Designing a minibinder against a DUF2147 domain-containing protein

The binder covers a patch of strands and flanking loops on a DUF2147 domain-containing protein from Variovorax. Several aspartates lie across this surface, among small side chains, a tyrosine and a few nonpolar groups.

Target sequence: MRRRLLLLAPALGLAAGAALAQPACPANGRELPAGALYGNWEARIEGVPGIARVRLARHPDYEGVRGTLTRESGVKPPTVAQLAGDIDDEGLLSLDESMDGRAISGNWLGELQPGSCGREFRGTWRNASDDSTHPFVLNKTGSWQ

Starting binder, 63 residues: REFEEDSDYYVLKGFRSPITIGKRIAVIWRGRLAKAKVEDIDDDYLYLRFGNRYLRVSKDNIR

Backbone model:
Amino acid sequence: MRRRLLLLAPALGLAAGAALAQPACPANGRELPAGALYGNWEARIEGVPGIARVRLARHPDYEGVRGTLTRESGVKPPTVAQLAGDIDDEGLLSLDESMDGRAISGNWLGELQPGSCGREFRGTWRNASDDSTHPFVLNKTGSWQ
Amino acid sequence: REFEEDSDYYVLKGFRSPITIGKRIAVIWRGRLAKAKVEDIDDDYLYLRFGNRYLRVSKDNIR
């Protein structure tokens, strides 16, 4: 009677070199320095026509960002809102928008996408007028250098 | 903890959620939109922090 016991060791295809080769991209917003948010972004909101252009810079008064949100639909005049926000304690990008500096017109809550190297957020835009929520994608543009 | 009082603040009423301790809320400060953390709340005031500033804002300044 022959016992056929084959000891199959799982092949560990990942050498230590894979861990050494790519330390760079932040896994989440908690690892993202605030300066990585600065620049130009483009947003698409599901169910909302047109492209929103987001420009973010350092906030002069606190550790966070300020900026502008420009919405262009091609059929209506462009609108511009102020933005202010930061990365929250849970690592989420939180941006408040105001069309007039007197009321909040919307809020953006987004999660940094793993593997995007700080360049893509996905989340929920909330419309202050009716409290509705809409998925969004926010992609950094213009930093090809 | 020393809280400043400044008549140039407005707290912007956001979505329907109540303002509670630990939340970050929108403020207008010297013409600029910003976010501040609610450190404490009493009957008449919100006690806010943003950056290295500690602010006391009357609930009459919520918009």

Every structure and binding effect described here is calculated, not measured. Each mutant is made from, and compared with, the best design so far, called the parent. Substitutions are always in the binder, and target residues are marked as such.

1. Problem: What does L33E do in the binder's second strand? Solution: Predicted affinity is far lower. L33 rests against target Q82, L83, A84 and D96, and its backbone hydrogen-bonds to target H59 and Q82. The mutant has no reliable placement, plausibly because glutamate replaces nonpolar packing with a negative charge beside an aspartate.

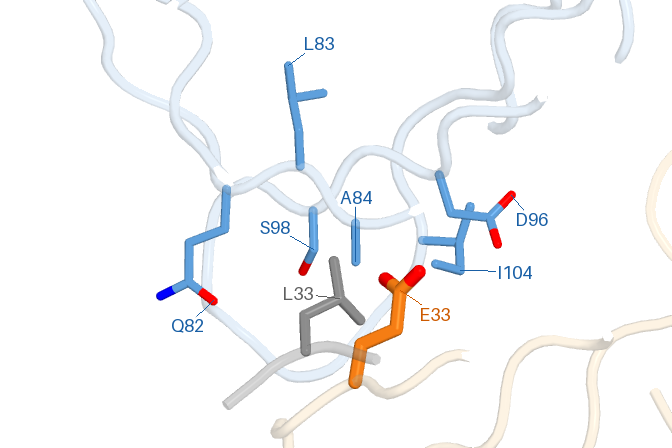
L33E is shown near target Q82, A84 and D96, with the old side chain gray, the new one orange and target residues blue. Here and below, any dashes link polar atoms that lie close in one sampled model; a bond that most other predictions lack is treated as absent in the text.

2. Problem: How do R24K, G31H and R53Y fare together? Solution: Predicted affinity is about unchanged, so the parent stays. K24 keeps the salt bridge to target D86 but drops arginine's links to target D89 and I87. Y53 loses a hydrogen bond to the target D61 backbone, and position 31 still only grazes target Q82. The lost contacts appear dispensable here.

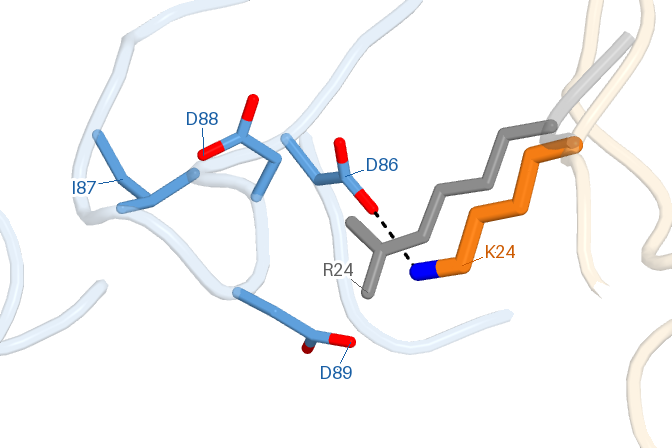
R24K is shown beside target D86, I87 and D89.

3. Problem: What follows from A34Q, K35I and G51I? Solution: The mutant is predicted to bind worse. I35 still touches target Y62 and G85 but lacks lysine's salt bridge to target D96 and hydrogen bond to target S94. Q34 shifts from target Y62 to H59, while I51 gains contact with target D61 and Y62. The polar losses may outweigh that gain, though no substitution is isolated.

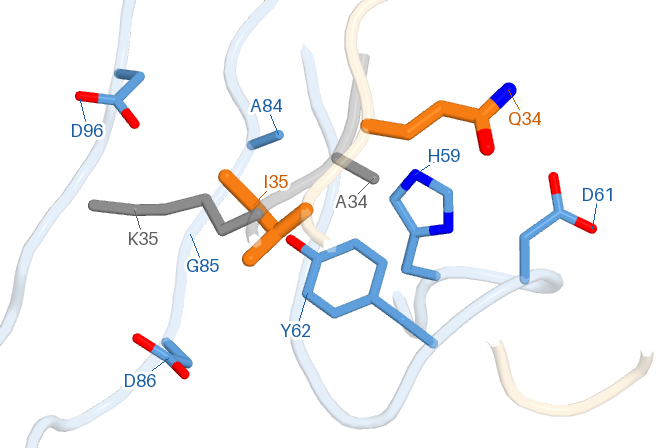
K35I and A34Q appear with target H59, Y62 and D96.

4. Problem: Does K35R matter, given that the charge is the same? Solution: Predicted affinity is higher, and this becomes the parent. Arginine keeps lysine's partners and adds a salt bridge to target D86 and a hydrogen bond to the target S94 backbone. Its broad guanidinium group probably suits the site by reaching both aspartates at once.

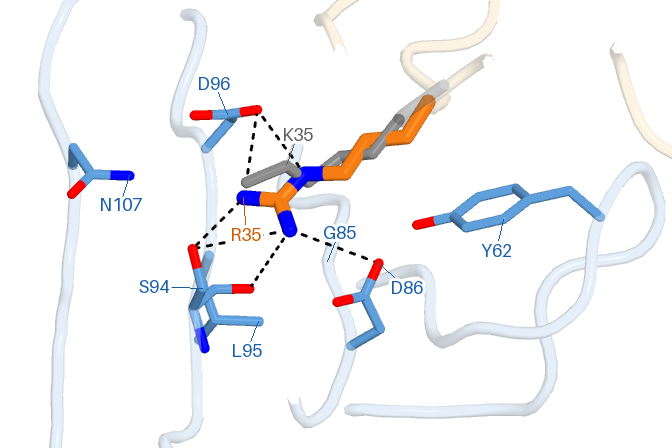
K35R is drawn among target D86, S94 and D96.

5. Problem: What is the effect of G14L, I28V and L33M? Solution: The calculation favors them, and all three carry forward. L14 lies against target I104 and N107, where glycine offered little, and V28 draws back from target G101. M33 keeps target A84 and D96 and reaches target S98, but loses target Q82 and L83. The new loop packing may help, but the credit cannot be divided.

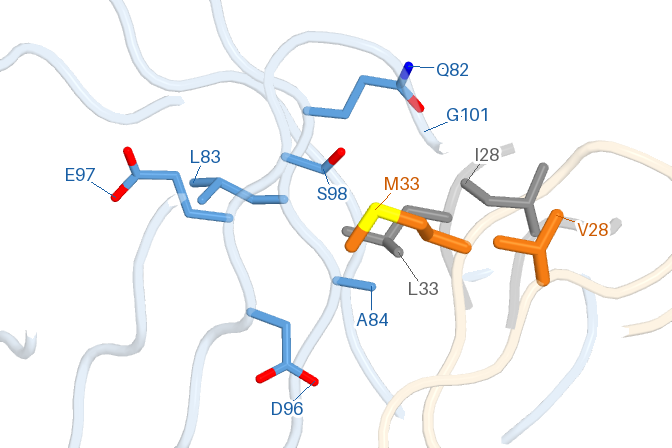
L33M and I28V appear with target A84, D96, S98 and G101.

6. Problem: How does M33L with F50I compare? Solution: It brings a predicted gain and becomes the parent. L33 recovers its packing against target Q82 and L83 and its backbone hydrogen bond to target Q82. I50 largely gives up phenylalanine's contact with target D61 and Y62, so leucine's fit is a plausible, though unisolated, cause.

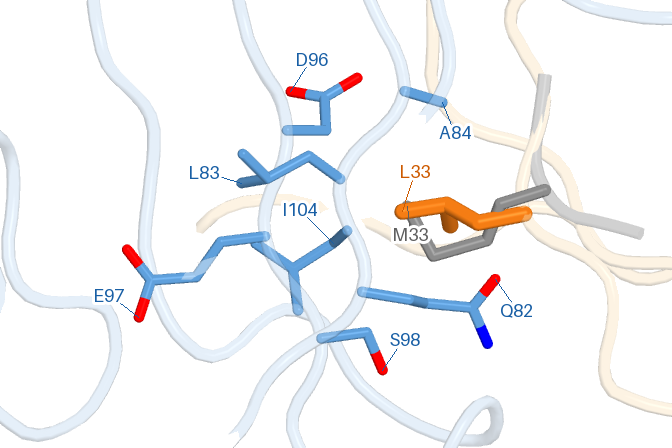
M33L is shown against target Q82, L83, A84 and D96.

7. Problem: What happens with A26S and L33T? Solution: The predicted loss is large, and no dependable complex emerges. In the parent, A26 touches target D96 and I104, while L33 meets that same aspartate. Both substitutions add hydroxyl groups to this snug region, and threonine is probably too short to replace leucine.

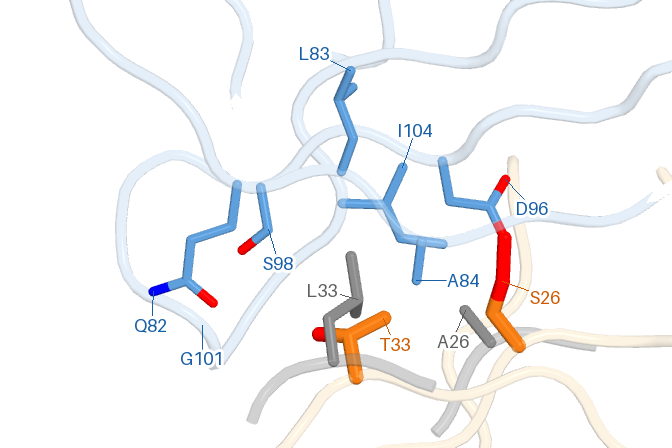
L33T and A26S are drawn near target A84, D96 and I104.

8. Problem: Where do F15Y, L33F and A34V lead? Solution: Predicted affinity is lower. Y15 keeps contact with target D131, V34 adds target H59 and D61, and F33 spreads onto target E97, S98 and I104. However, binder positions 31 and 33 lose their backbone hydrogen bonds to target Q82, suggesting that extra bulk displaces the binder's backbone.

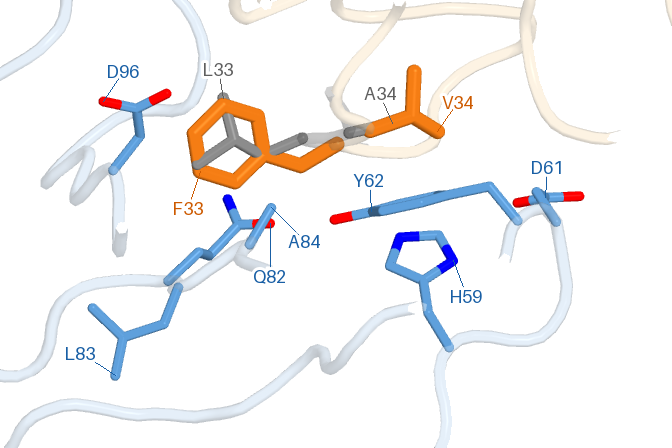
L33F and A34V appear with target H59, Y62, Q82 and D96.

9. Problem: What does V28I do alone? Solution: The predicted effect is negative. Isoleucine presses against target G101, which valine only brushes, but binder R24 loses its contact with target D88 and salt bridge to target D89. The extra carbon may shift the first strand, although the contacts do not settle the cause.

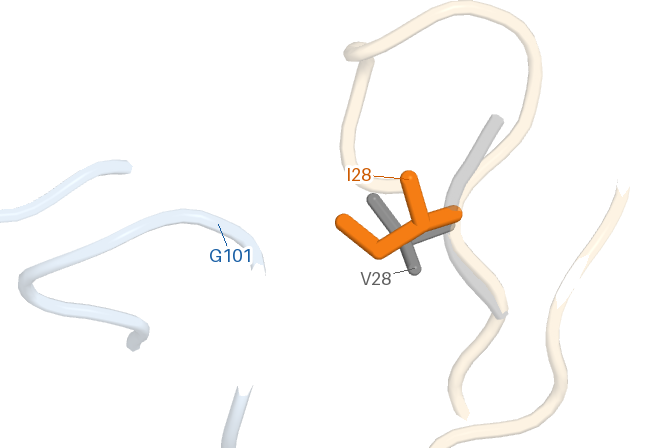
V28I is shown beside target G101.

10. Problem: How do L12E, R24G and L33V perform? Solution: The mutant is predicted to bind far worse and cannot be placed with confidence. The parent's L12 lies along target R102, A103 and I104, and its R24 pairs with target D86 and D89. Disturbing both sites while shortening L33 probably removes too much support.

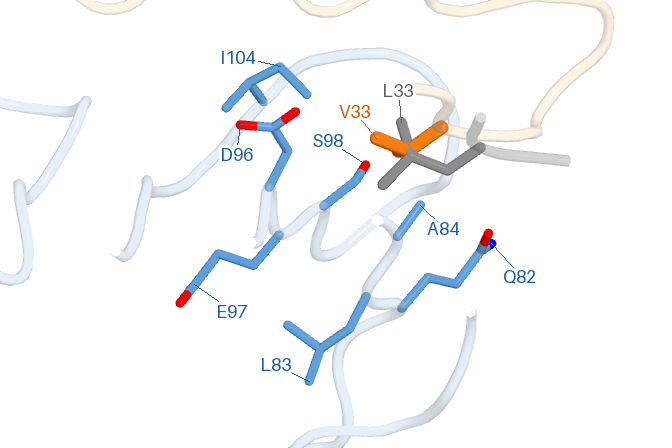
L33V is drawn with target Q82, A84 and D96.

11. Problem: What comes of L12P, F15Y and V28I? Solution: The predicted effect is roughly neutral, and the parent stays. Of leucine's partners, P12 keeps only target I104, and Y15 has no stable partner. Binder I28 and Y10 both gain contact with target R102, which may offset those losses.

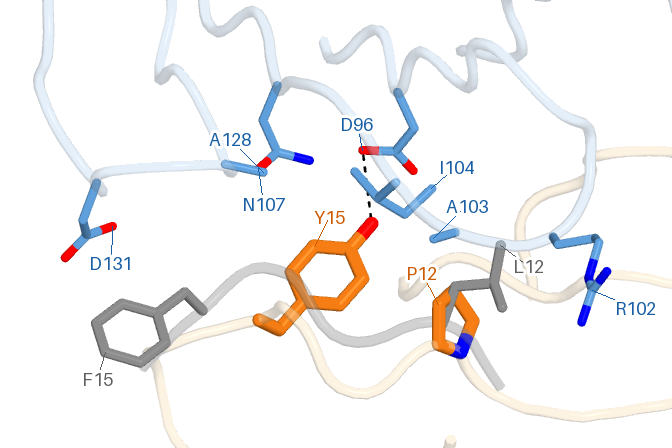
L12P and F15Y appear near target R102, I104 and D131.

12. Problem: What if L12P comes with L14G and I50K? Solution: This mutant is predicted to bind better and becomes the parent. K50 forms a salt bridge with target D61, which isoleucine hardly reached. The loop sheds leucine packing, but the backbones of G14 and K13 now hydrogen-bond to target R126 and I104, respectively. Rigid proline and flexible glycine may reshape the loop, though their share cannot be separated from lysine's.

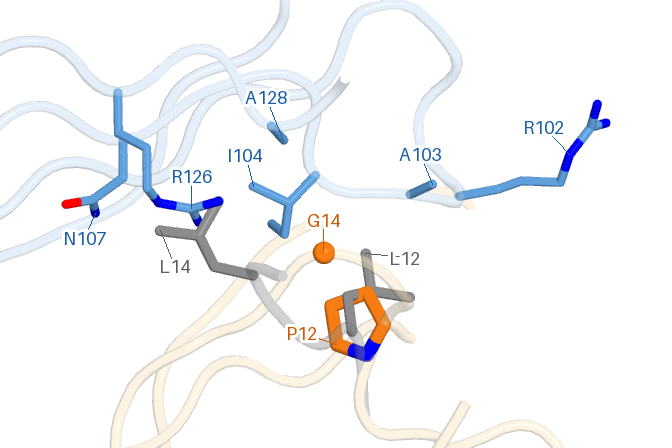
L12P and L14G are shown with target I104, N107 and R126.

13. Problem: How does the binder respond to P12F, L33H and G51W? Solution: The calculation strongly disfavors them and finds no convincing bound arrangement. Histidine puts a polar ring where L33 meets target Q82, A84, D96 and I104. The other rings replace small residues near target I104 and D61, so crowding may also contribute.

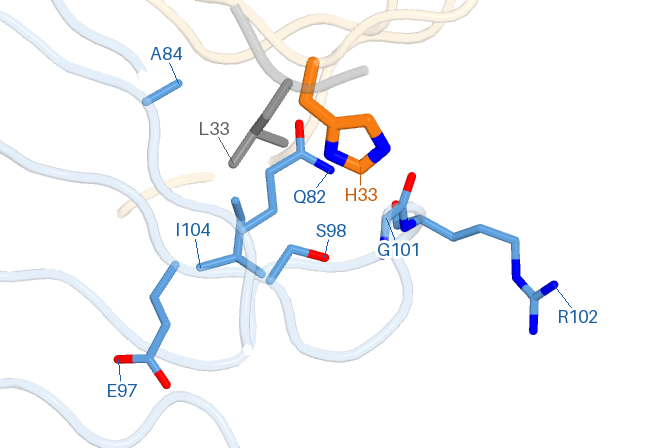
L33H is laid onto the parent's pose near target Q82, A84 and I104.

14. Problem: What do A34G, R35K and K50V do? Solution: The result is a predicted loss. G34 has no methyl group to rest on target Y62, K35 loses the salt bridge to target D86, and V50 touches target D61 without pairing with its charge. Poorer matching to the acidic surface is a likely reason.

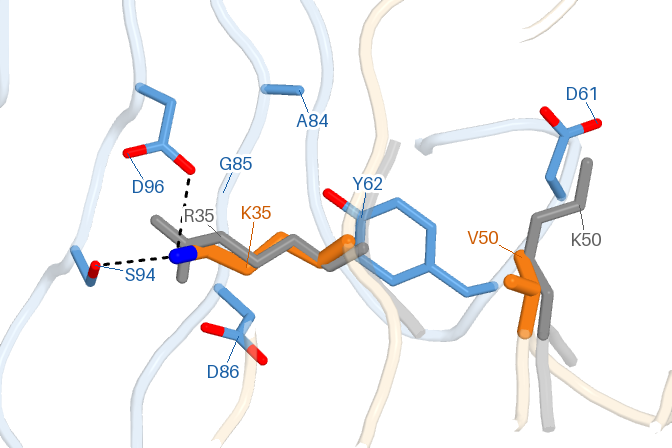
R35K and K50V appear with target D61, D86 and D96.

15. Problem: What about P12Y with R35Y? Solution: Predicted affinity is much lower, with no trustworthy model of the complex. Tyrosines replace the compact proline against target I104 and the arginine bridging target D86 and D96. This pair alone cannot show which change matters more.

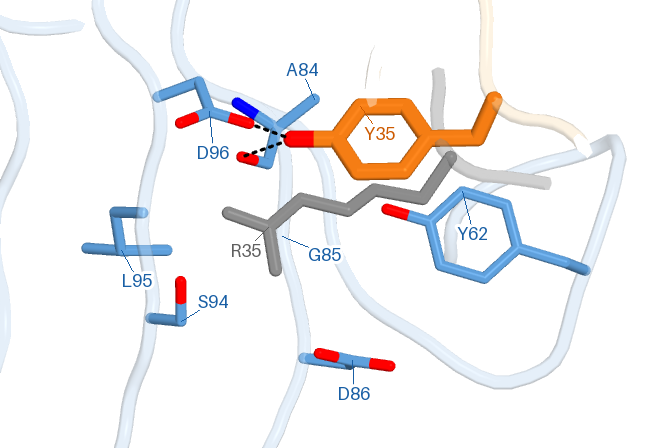
R35Y is drawn among target Y62, D86, S94 and D96.

16. Problem: How does A34V with R35I turn out? Solution: The predicted effect is strongly negative, and the binder's position is left uncertain. Isoleucine cannot make arginine's polar links to target D86, S94 and D96. Two adjacent beta-branched side chains may also fit poorly beside target Y62.

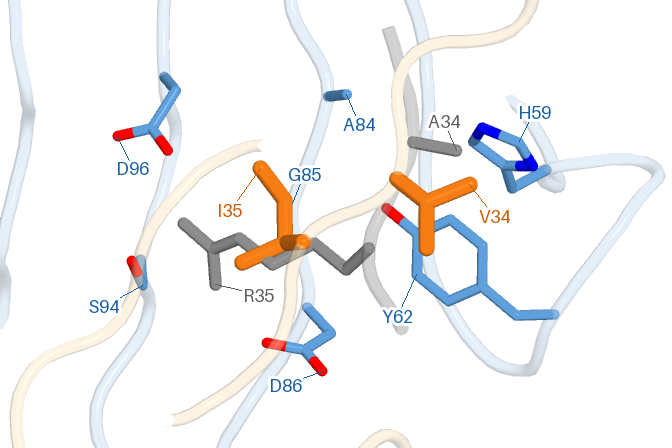
R35I and A34V are shown near target Y62, D86 and D96.

17. Problem: What results from K13I and R32V? Solution: The calculation disfavors the pair. I13 preserves the backbone hydrogen bond to target I104, whereas V32 loses the salt bridge to target D61. That loss is the likelier cause, although both substitutions remove positive charge.

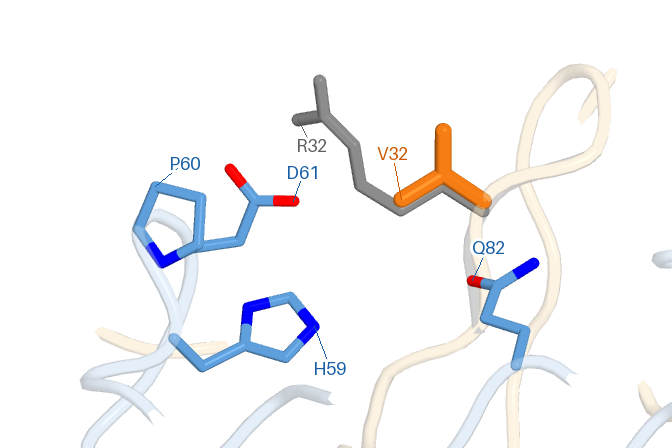
R32V appears beside target H59, D61 and Q82.

18. Problem: What does R35Y do alone? Solution: Predicted affinity is about level, and the parent stays. Tyrosine gives up the salt bridges but hydrogen-bonds to target S94 and D96 and lies across target Y62, A84, G85 and D86, which apparently compensates. The predicted loss in mutant 15 therefore probably reflects P12Y, alone or in combination.

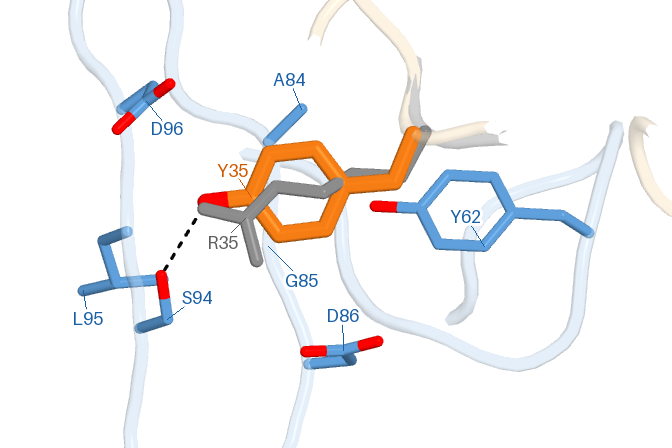
R35Y is shown with target Y62, A84, S94 and D96.

The best design overall is mutant 12: REFEEDSDYYVPKGFRSPITIGKRIAVVWRGRLARAKVEDIDDDYLYLRKGNRYLRVSKDNIR

It differs from the start by L12P, I28V, K35R and F50K. Its predicted affinity is far higher, and its interface is modelled with confidence.

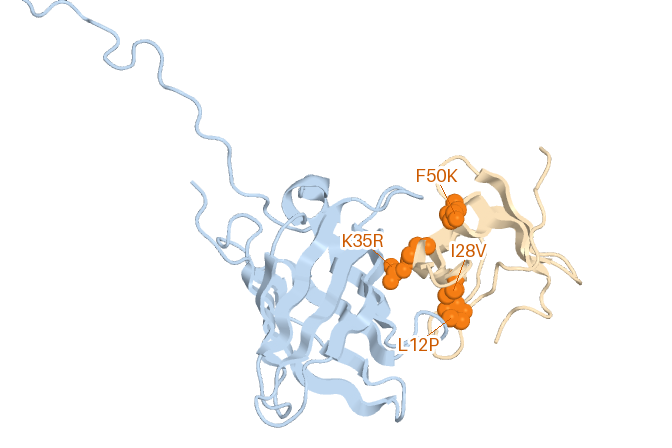
The final complex shows the target in pale blue and the binder in pale orange, with side chains that differ from the start as orange spheres.

The predictions favor an interface built on the binder's second strand. Position 33 does best as leucine, packed against target Q82, A84 and D96, with alanine beside it at 34. Position 35 calls for a long side chain that can bond to target S94 and D96: arginine is favored over lysine, and tyrosine does about as well as arginine. Around this core, the favored design offers positive charges at 32 and 50 to target D61, keeps valine at 28, and has P12 and G14 in a loop that bonds through its backbone.

The predictions argue against charged, polar, beta-branched or aromatic residues at 33, isoleucine at 35 and aromatic rings at 12, though most of these appear only alongside other substitutions.